A phenylalanine in a loop of Immunity protein 8, part of a bacterial polymorphic toxin system, stood out at this binding site. Around it lay histidines, many acidic side chains and the face of a sheet. The starting design against this target was a helical minibinder of 87 residues.

Target sequence: MNAELKRVHSPDIYNLKSYHPECSDSFCFLLQAMIGPAGEDGEESFDIEICTPKWIESHLEINDVLIGVHYLIVREYSYQKIIHSIEKFLLGCSGASWGEVAKKVSKLGFWEFEAHKDVGP

Starting binder: GKKYKKVSKEVKEINKKLIKALENFDKLSEEEVKEVKSEAVDFLYDNKKFIADLKKYGEKGEKQYEKIQKEVDYLGILLYFLRRRLR

Folding the sequences together gives this model.
């Protein structure tokens, strides 16, 4: 069983394909990647922070600590590069069941069912 | 159908609960917030197949899917913000 990117959306950005950040090298936004079994219906949400180094620098004071989990770090906004990077990561996410695949995908983004009782240890 | 109306109503009620939890976050106990979060996650888990299957029922089913999926996407956004507040 393999993972497939079904669609992406963001609460911060109405149209990801046409998005032009106000600052080309400084932004951070939520991308919700909807990912499911390849060749089958169904999708689950994996939350990814799309972020630039400059944004992190400007939002990290000398005494701040950022736990850098589920960040996709880019130097500038490119819809195609973001999608390609996610899809490339998914090529390594295979397993015998969706649960196994989803746990691998969860290294990339926060899985909506990460702690759900029915997904097992 | 009858199940579509039930699920559509339920997602809207859960979204209202999530909004209230976000608006009143500082006034709610950790347990109260986690209960709303768990109800929302359980709803998503329990209804994913039914919602996906709506697309299989022609033009009516596709319209139903589009309408309910907007509410489900909104639920996902609200869950994200709730989880951020719990960090």
């Amino acid at each position: 069983m393999n993972a497939e990117l079904k669609r992406v959306h963001s609460p911060d950005i109405y149209n990801l394909k046409s998005y032009h950040p106000e600052c080309s090298d400084s932004f951070c936004f939520l991308l919700q990647a909807m990912i499911g079994p390849a060749g089958e219906d169904g999708e689950e949400s994996f939350d990814i922070e799309i972020c630039t180094p400059k944004w992190i620098e400007s939002h990290l004071e000398i005494n701040d600590v950022l736990i850098g989990v589920h960040y996709l770090i880019v130097r500038e906004y490119s819809y195609q590069k973001i999608i390609h990077s996610i899809e490339k990561f998914l090529l390594g996410c295979s397993g015998a069941s969706w649960g196994e695949v989803a746990k691998k995908v969860s290294k990339l983004g926060f899985w909506e069912f990460e702690a759900h009782k029915d997904v097992g240890p | 159908g009858k199940k579509y109306k039930k699920v559509s109503k339920e997602v809207k009620e859960i979204n209202k609960k999530l909004i209230k939890a976000l608006e009143n976050f500082d006034k709610l106990s950790e347990e109260e917030v986690k209960e709303v979060k768990s109800e929302a996650v359980d709803f998503l888990y329990d209804n994913k197949k039914f919602i996906a299957d709506l697309k299989k029922y022609g033009e009516k089913g596709e319209k139903q899917y589009e309408k309910i999926q907007k509410e489900v996407d909104y639920l996902g956004i609200l869950l994200y913000f709730l989880r951020r507040r719990l960090r």

The binder's second helix gathered Val41, Leu44 and Tyr45 around that target phenylalanine, Phe113, while its third helix crossed the sheet from the target's Arg7 to Glu49. Every complex described here was predicted, and every effect on binding was computed from those models rather than measured. Each variant was made from the best design so far, called the reference, and compared with it.

The first variant changed the binder's Val72 to Ala and Ile77 to Gln, both in the third helix. Val72 had no consistent target contact, and Ile77 rested against the target's Pro11. Together they were predicted to boost binding, and the variant became the reference. Gln77 stayed against Pro11, joined by the binder's Phe81. The binder's Arg83 traded a hydrogen bond to the target's Glu112 backbone for a salt bridge with Asp47. The helix may have settled differently, though neither substitution can be credited alone.

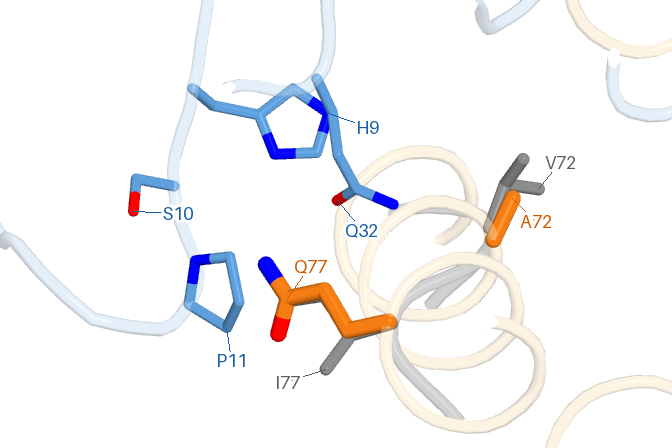
Ile77 to Gln and Val72 to Ala, with old side chains gray, new ones orange, and target His9, Ser10, Pro11 and Gln32 blue. Only one of the repeated predictions is pictured each time, with dashes for its possible hydrogen bonds; the text counts only contacts that most of the models share.

In the second helix, Asp42 to Leu came with Tyr45 to Gln. The aspartate had made polar bonds to the target's His116 and Lys117, and the tyrosine had lain against its Phe113, His116 and Asp118. The predicted effect was strongly negative, and the binder could no longer be placed reliably. Losing polar bonds and a broad aromatic surface together probably left too little to hold this loop.

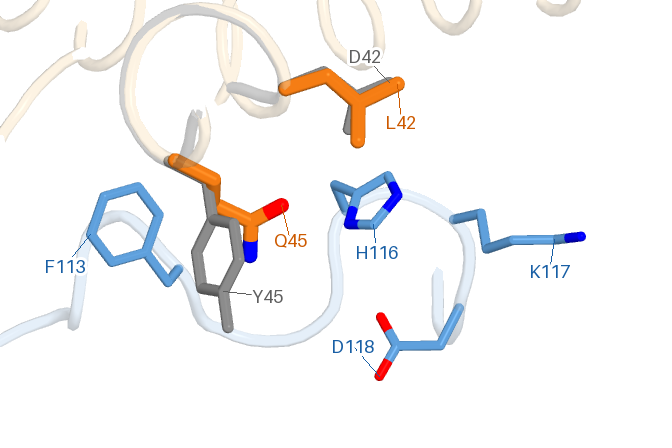
Tyr45 to Gln and Asp42 to Leu beside target Phe113, His116, Lys117 and Asp118.

Asp73 to Gln altered a third-helix residue that formed a salt bridge with the target's Arg7 and touched His9. This was expected to hurt binding badly. No dependable arrangement of the complex emerged. Glutamine is both neutral and longer, so the trouble could have been fit as well as charge.

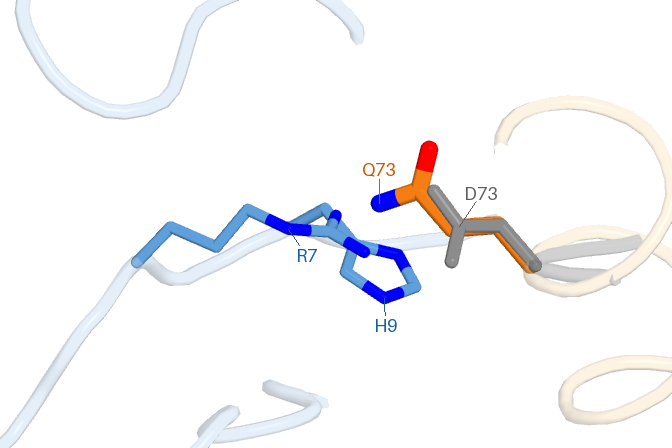
Asp73 to Gln, overlaid on the reference pose, with target Arg7 and His9.

The next variant combined Lys48 to Arg and Arg83 to Glu. Lys48, in the second helix, had contacted the target's Glu43 backbone, Glu112 and Phe113, while Arg83, in the third, had paired with its Asp47 and leaned on Phe110. The combination was predicted to diminish binding sharply, leaving the binder's position uncertain. A carboxylate facing Asp47 would plausibly be repelled, although the bulkier Arg48 may have contributed.

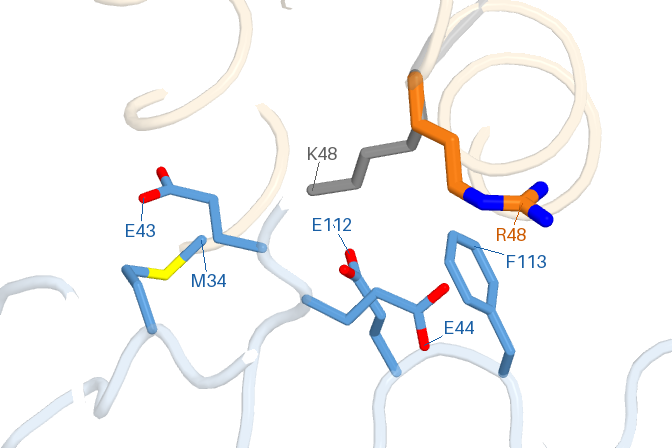
Lys48 to Arg, overlaid on the reference pose, near target Glu43, Glu44, Glu112 and Phe113.

Lys56 to Leu and Tyr65 to Met changed one residue in each contacting helix. They had only grazed the target's Asp41 and Glu43, respectively. The predicted effect was large and negative, with no trustworthy model of the bound state. Such faint contacts do not explain a loss of this size.

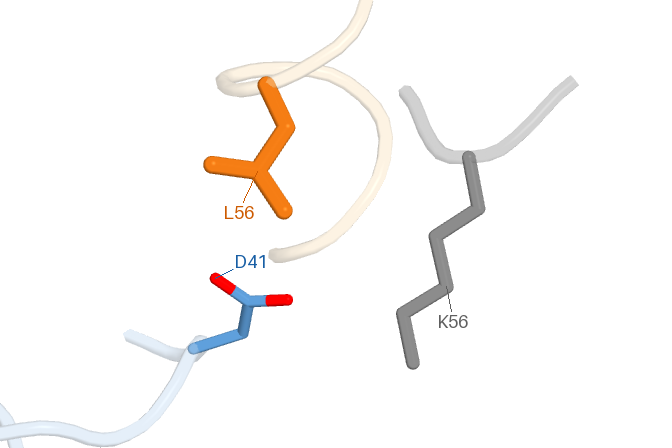
Lys56 to Leu, overlaid on the reference pose, with target Asp41.

Tyr80 to Ile replaced a third-helix ring that lay against the target's Leu30 and Glu49 and hydrogen bonded to the latter. The substitution was expected to hurt considerably, and the binder found no convincing placement. Isoleucine is hydrophobic too, but it probably lacked the reach and flat face to cover this part of the sheet, and it has no hydroxyl.

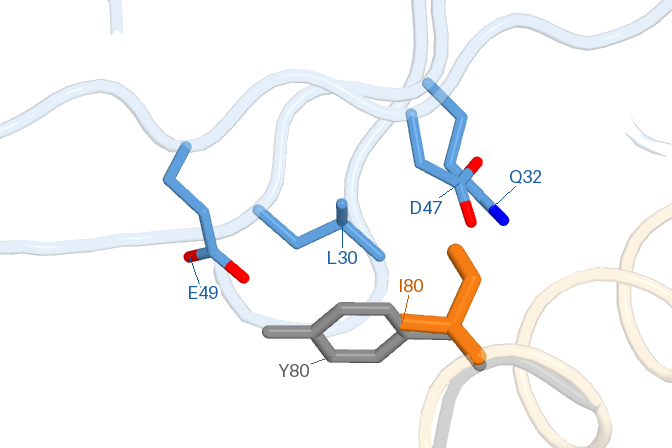
Tyr80 to Ile, overlaid on the reference pose, among target Leu30, Gln32, Asp47 and Glu49.

Gln77 to Glu revisited the binder residue resting on the target's Pro11. It was predicted to diminish binding greatly, and the modelled complex became unreliable. Because the two side chains are nearly the same shape, charge was the likely cause, with another carboxylate poorly suited to this spot on an acidic target.

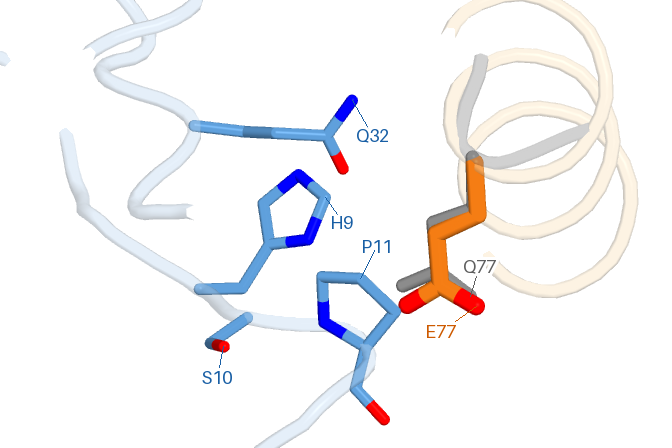
Gln77 to Glu, overlaid on the reference pose, by target His9, Ser10, Pro11 and Gln32.

Gly76 to Arg added a side chain where the third helix had made only a backbone hydrogen bond to the target's Gln32. This was expected to help, and it became the new reference. Arg76 lay along the target's Met34 and formed a salt bridge with Glu112, apparently outweighing its closeness to the positive Arg7. The binder's Lys48 left its earlier partners, including Glu112, for the target's Glu44, and the binder's Ala52 met the target's Asp41.

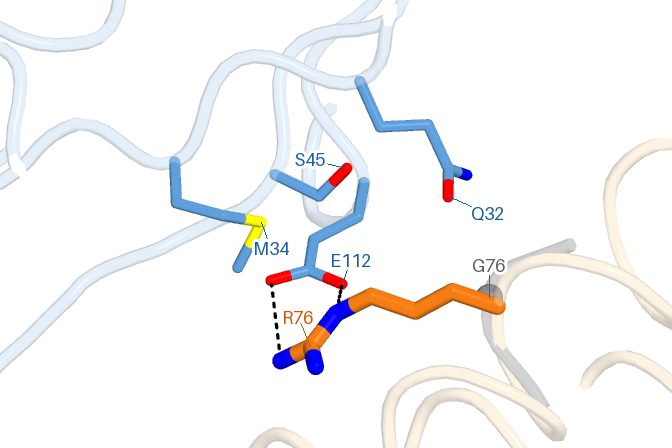
Gly76 to Arg with target Gln32, Met34, Ser45 and Glu112.

Asp73 to Asn put a neutral amide of similar size at the binder's contact with target Arg7 and His9. The predicted effect was negative. Asn73 still touched His9, but the salt bridge was gone, and the binder's Gln69 and Ala52 parted from the target's Arg7 and Asp41. That wider loosening may have mattered as much as the missing charge.

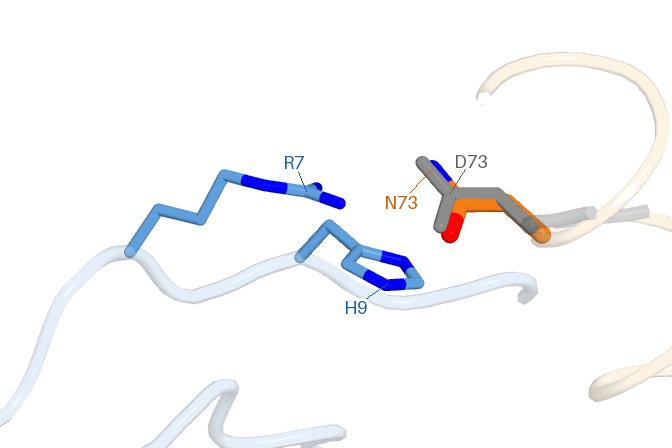
Asp73 to Asn beside target Arg7 and His9.

Leu44 to Val and Tyr45 to Asn shortened two binder residues on the target's Phe113, with the tyrosine also reaching His116 and Asp118. The pair was predicted to diminish binding substantially. Both replacements still touched Phe113, but Asn45 reached neither of the other two, and the binder's Ala52 lost its contact. Reduced coverage of the loop was a likely reason.

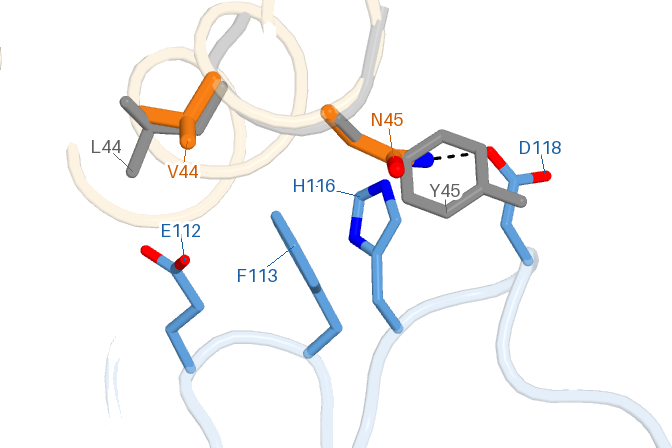
Tyr45 to Asn and Leu44 to Val with target Glu112, Phe113, His116 and Asp118.

Gln69 to Ser trimmed a third-helix residue that leaned on the target's Arg7. Predicted binding was essentially unchanged, so the reference stayed. Serine only brushed Arg7, suggesting that the glutamine's contact had contributed little.

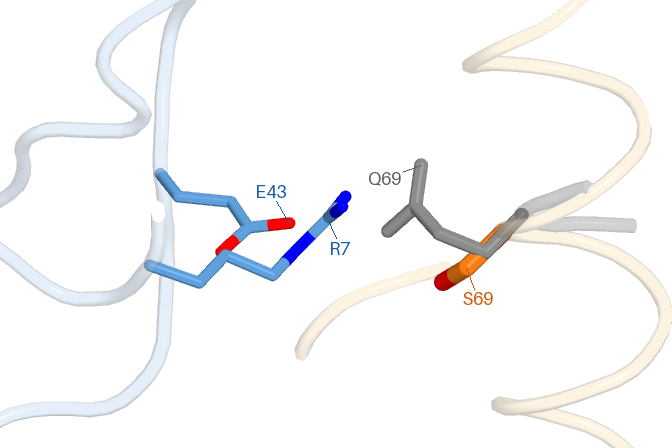
Gln69 to Ser near target Arg7 and Glu43.

Another variant paired Gln69 to Arg, at that same contact with the target's Arg7, with Lys34 to Glu, at a second-helix position with no regular target partner. It was predicted to boost binding and took over as the reference. Arg69 lay against Arg7 despite their like charges, Glu34 stayed out of steady contact, and the binder's Arg76 gained the target's Ser45. Arginines can stack their flat ends, but these contacts do not establish which substitution helped or why.

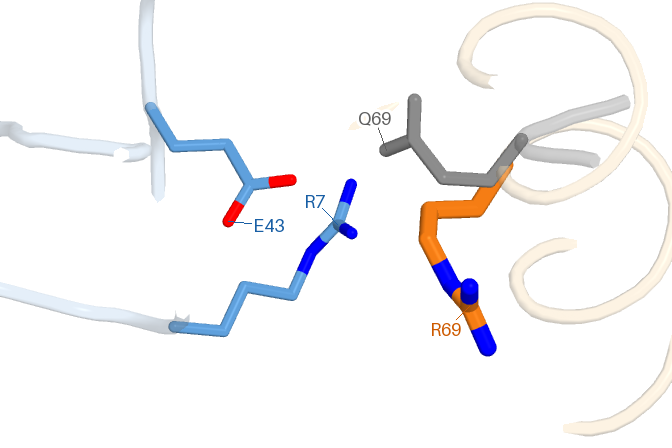
Gln69 to Arg near target Arg7 and Glu43.

Ala52 to Asn was then combined with Arg76 to Ile. The alanine had touched the target's Asp41, and the arginine its Met34, Ser45 and Glu112. This was expected to hurt a great deal. Asn52 shifted to the target's Gly42, and Ile76 kept only Ser45. New contacts from the binder's Lys48, Tyr65 and Tyr80 did not compensate. Losing the arginine's reach and salt bridge was a plausible cause, though Asn52 could share the blame.

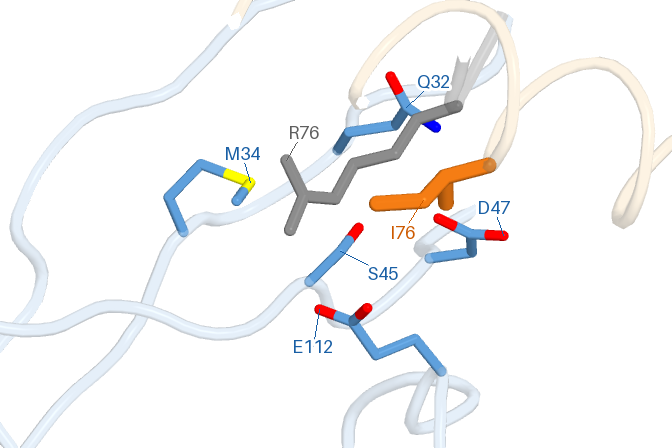
Arg76 to Ile among target Met34, Ser45, Asp47 and Glu112.

Arg76 to Gly and Gln77 to Ile restored two starting residues, replacing side chains that met the target's Met34, Ser45 and Glu112, and its Pro11, respectively. The predicted effect was strongly negative. Gly76 recovered the backbone hydrogen bond to the target's Gln32, Ile77 stayed on Pro11, and the binder's Tyr80 added contacts with target Asp47 and Glu49. The loss fitted the earlier predicted benefit of Arg76 alone, without revealing the share due to position 77.

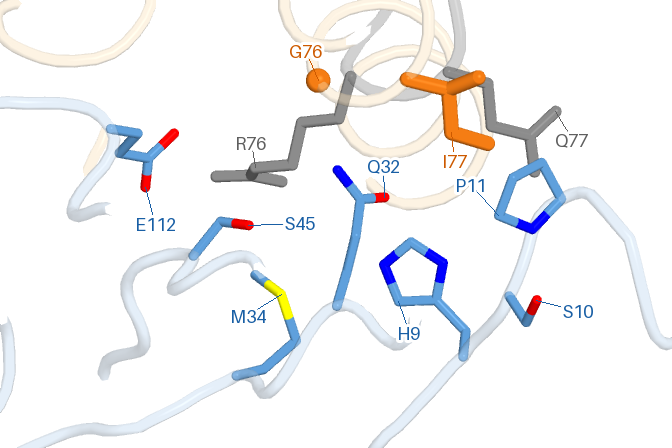
Arg76 to Gly and Gln77 to Ile with target Pro11, Gln32, Met34, Ser45 and Glu112.

Ala52 to Tyr and Arg76 to Val changed the binder's contact with target Asp41 and its span across Met34, Ser45 and Glu112. They were predicted to diminish binding severely, and the binder could not be positioned with confidence. Valine cannot form a salt bridge, and tyrosine may have crowded the loop around Asp41.

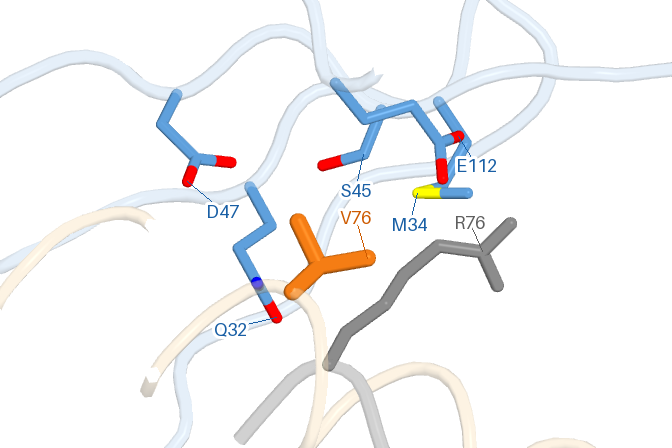
Arg76 to Val among target Met34, Ser45, Asp47 and Glu112.

Asp73 to Ser placed a small hydroxyl side chain where the binder had paired with the target's Arg7 and touched His9. The predicted effect was about neutral, and the reference kept aspartate. Ser73 hydrogen bonded to His9, which the binder's Gln77 now touched too, and the binder's Lys55 settled against the target's Asp41. The binder's Arg76 lost its Ser45 contact but was no longer close to Arg7. The salt bridge thus seemed replaceable by serine, though not by the larger amides tried in earlier references.

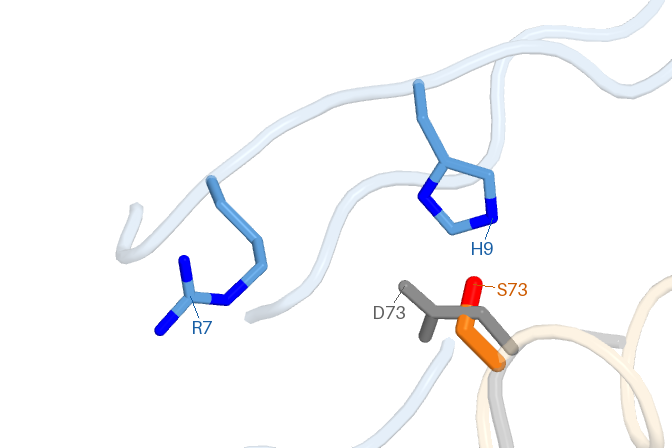
Asp73 to Ser beside target Arg7 and His9.

Arg76 to Gly was also tried with Phe81 to Tyr. The arginine had engaged the target's Met34, Ser45 and Glu112, and the phenylalanine had rested on its Pro11. The pair was expected to hurt markedly and yielded no credible bound arrangement. Removing the arginine probably contributed, while the effect of the added hydroxyl could not be separated.

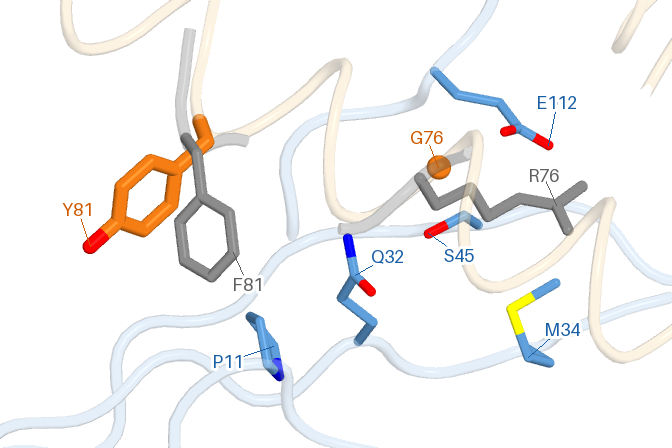
Arg76 to Gly and Phe81 to Tyr, overlaid on the reference pose, with target Pro11, Met34, Ser45 and Glu112.

Asp42 to Ser came with Arg84 to Glu. In this reference, Asp42 hydrogen bonded to the target's His116, and Arg84, late in the third helix, just skimmed its Asp12. Binding was predicted to stay much the same, and neither substitution was kept. Ser42 made only slight contact with His116, and Glu84 sat near the target's like-charged Glu49. Neither original side chain seemed essential here, unless the two effects cancelled.

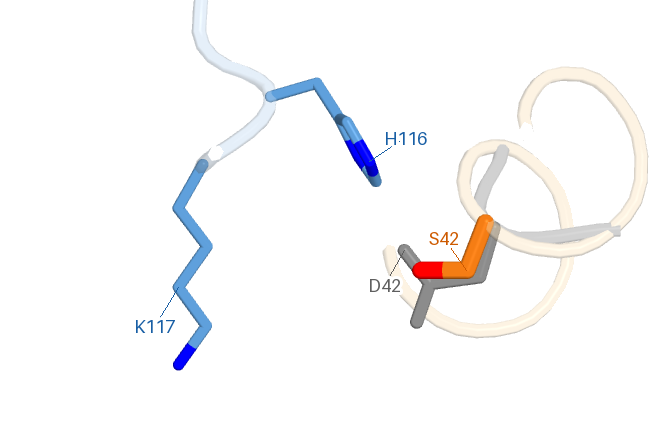
Asp42 to Ser with target His116 and Lys117.

The best design overall carried Lys34 to Glu, Gln69 to Arg, Val72 to Ala, Gly76 to Arg and Ile77 to Gln. It was predicted to bind far better than the start, and its interface was modelled with confidence.

Final binder: GKKYKKVSKEVKEINKKLIKALENFDKLSEEEVEEVKSEAVDFLYDNKKFIADLKKYGEKGEKQYEKIRKEADYLRQLLYFLRRRLR

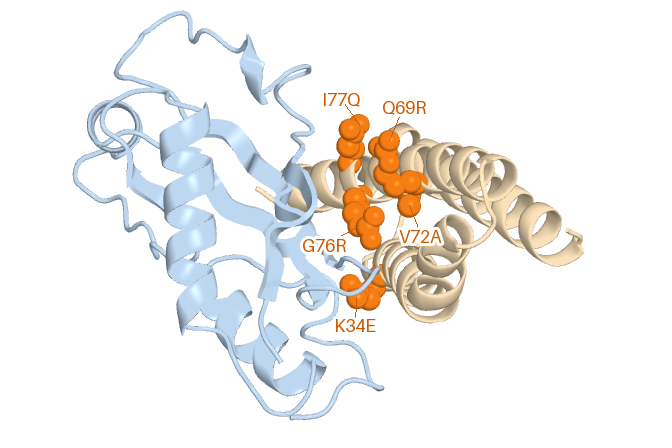
The whole final complex, with the target pale blue, the binder pale orange and side chains that differ from the start as orange spheres.

For this target, the predictions favored large side chains covering the Phe113 loop and the sheet, with positive charges meeting the surrounding acids. At the loop, that meant hydrophobic Val41 and Leu44 on the binder and an aromatic Tyr45 long enough to reach the target's His116 and Asp118. On the third helix, it meant Tyr80 over the target's Leu30, with neutral Gln77 and Phe81 beside its Pro11.

The clearest single predicted gain was arginine at binder position 76, lying across the target's Met34 to reach Glu112. The binder's Lys48, Lys55, Arg83 and Arg87 followed the same pattern, pairing with the target's Glu44, Asp41, Asp47 and Glu49, respectively. Opposite the target's Arg7 and His9, the models favored aspartate or serine at binder position 73, while position 69 was fairly permissive.

The predictions argued against an amide at binder position 73, glutamate at 77 and isoleucine at 80. With less certainty, because the substitutions came in pairs, they also argued against shrinking Tyr45, putting a short branched residue at 76, reversing the charge of Arg83, or replacing both Lys56 and Tyr65 with hydrophobic residues.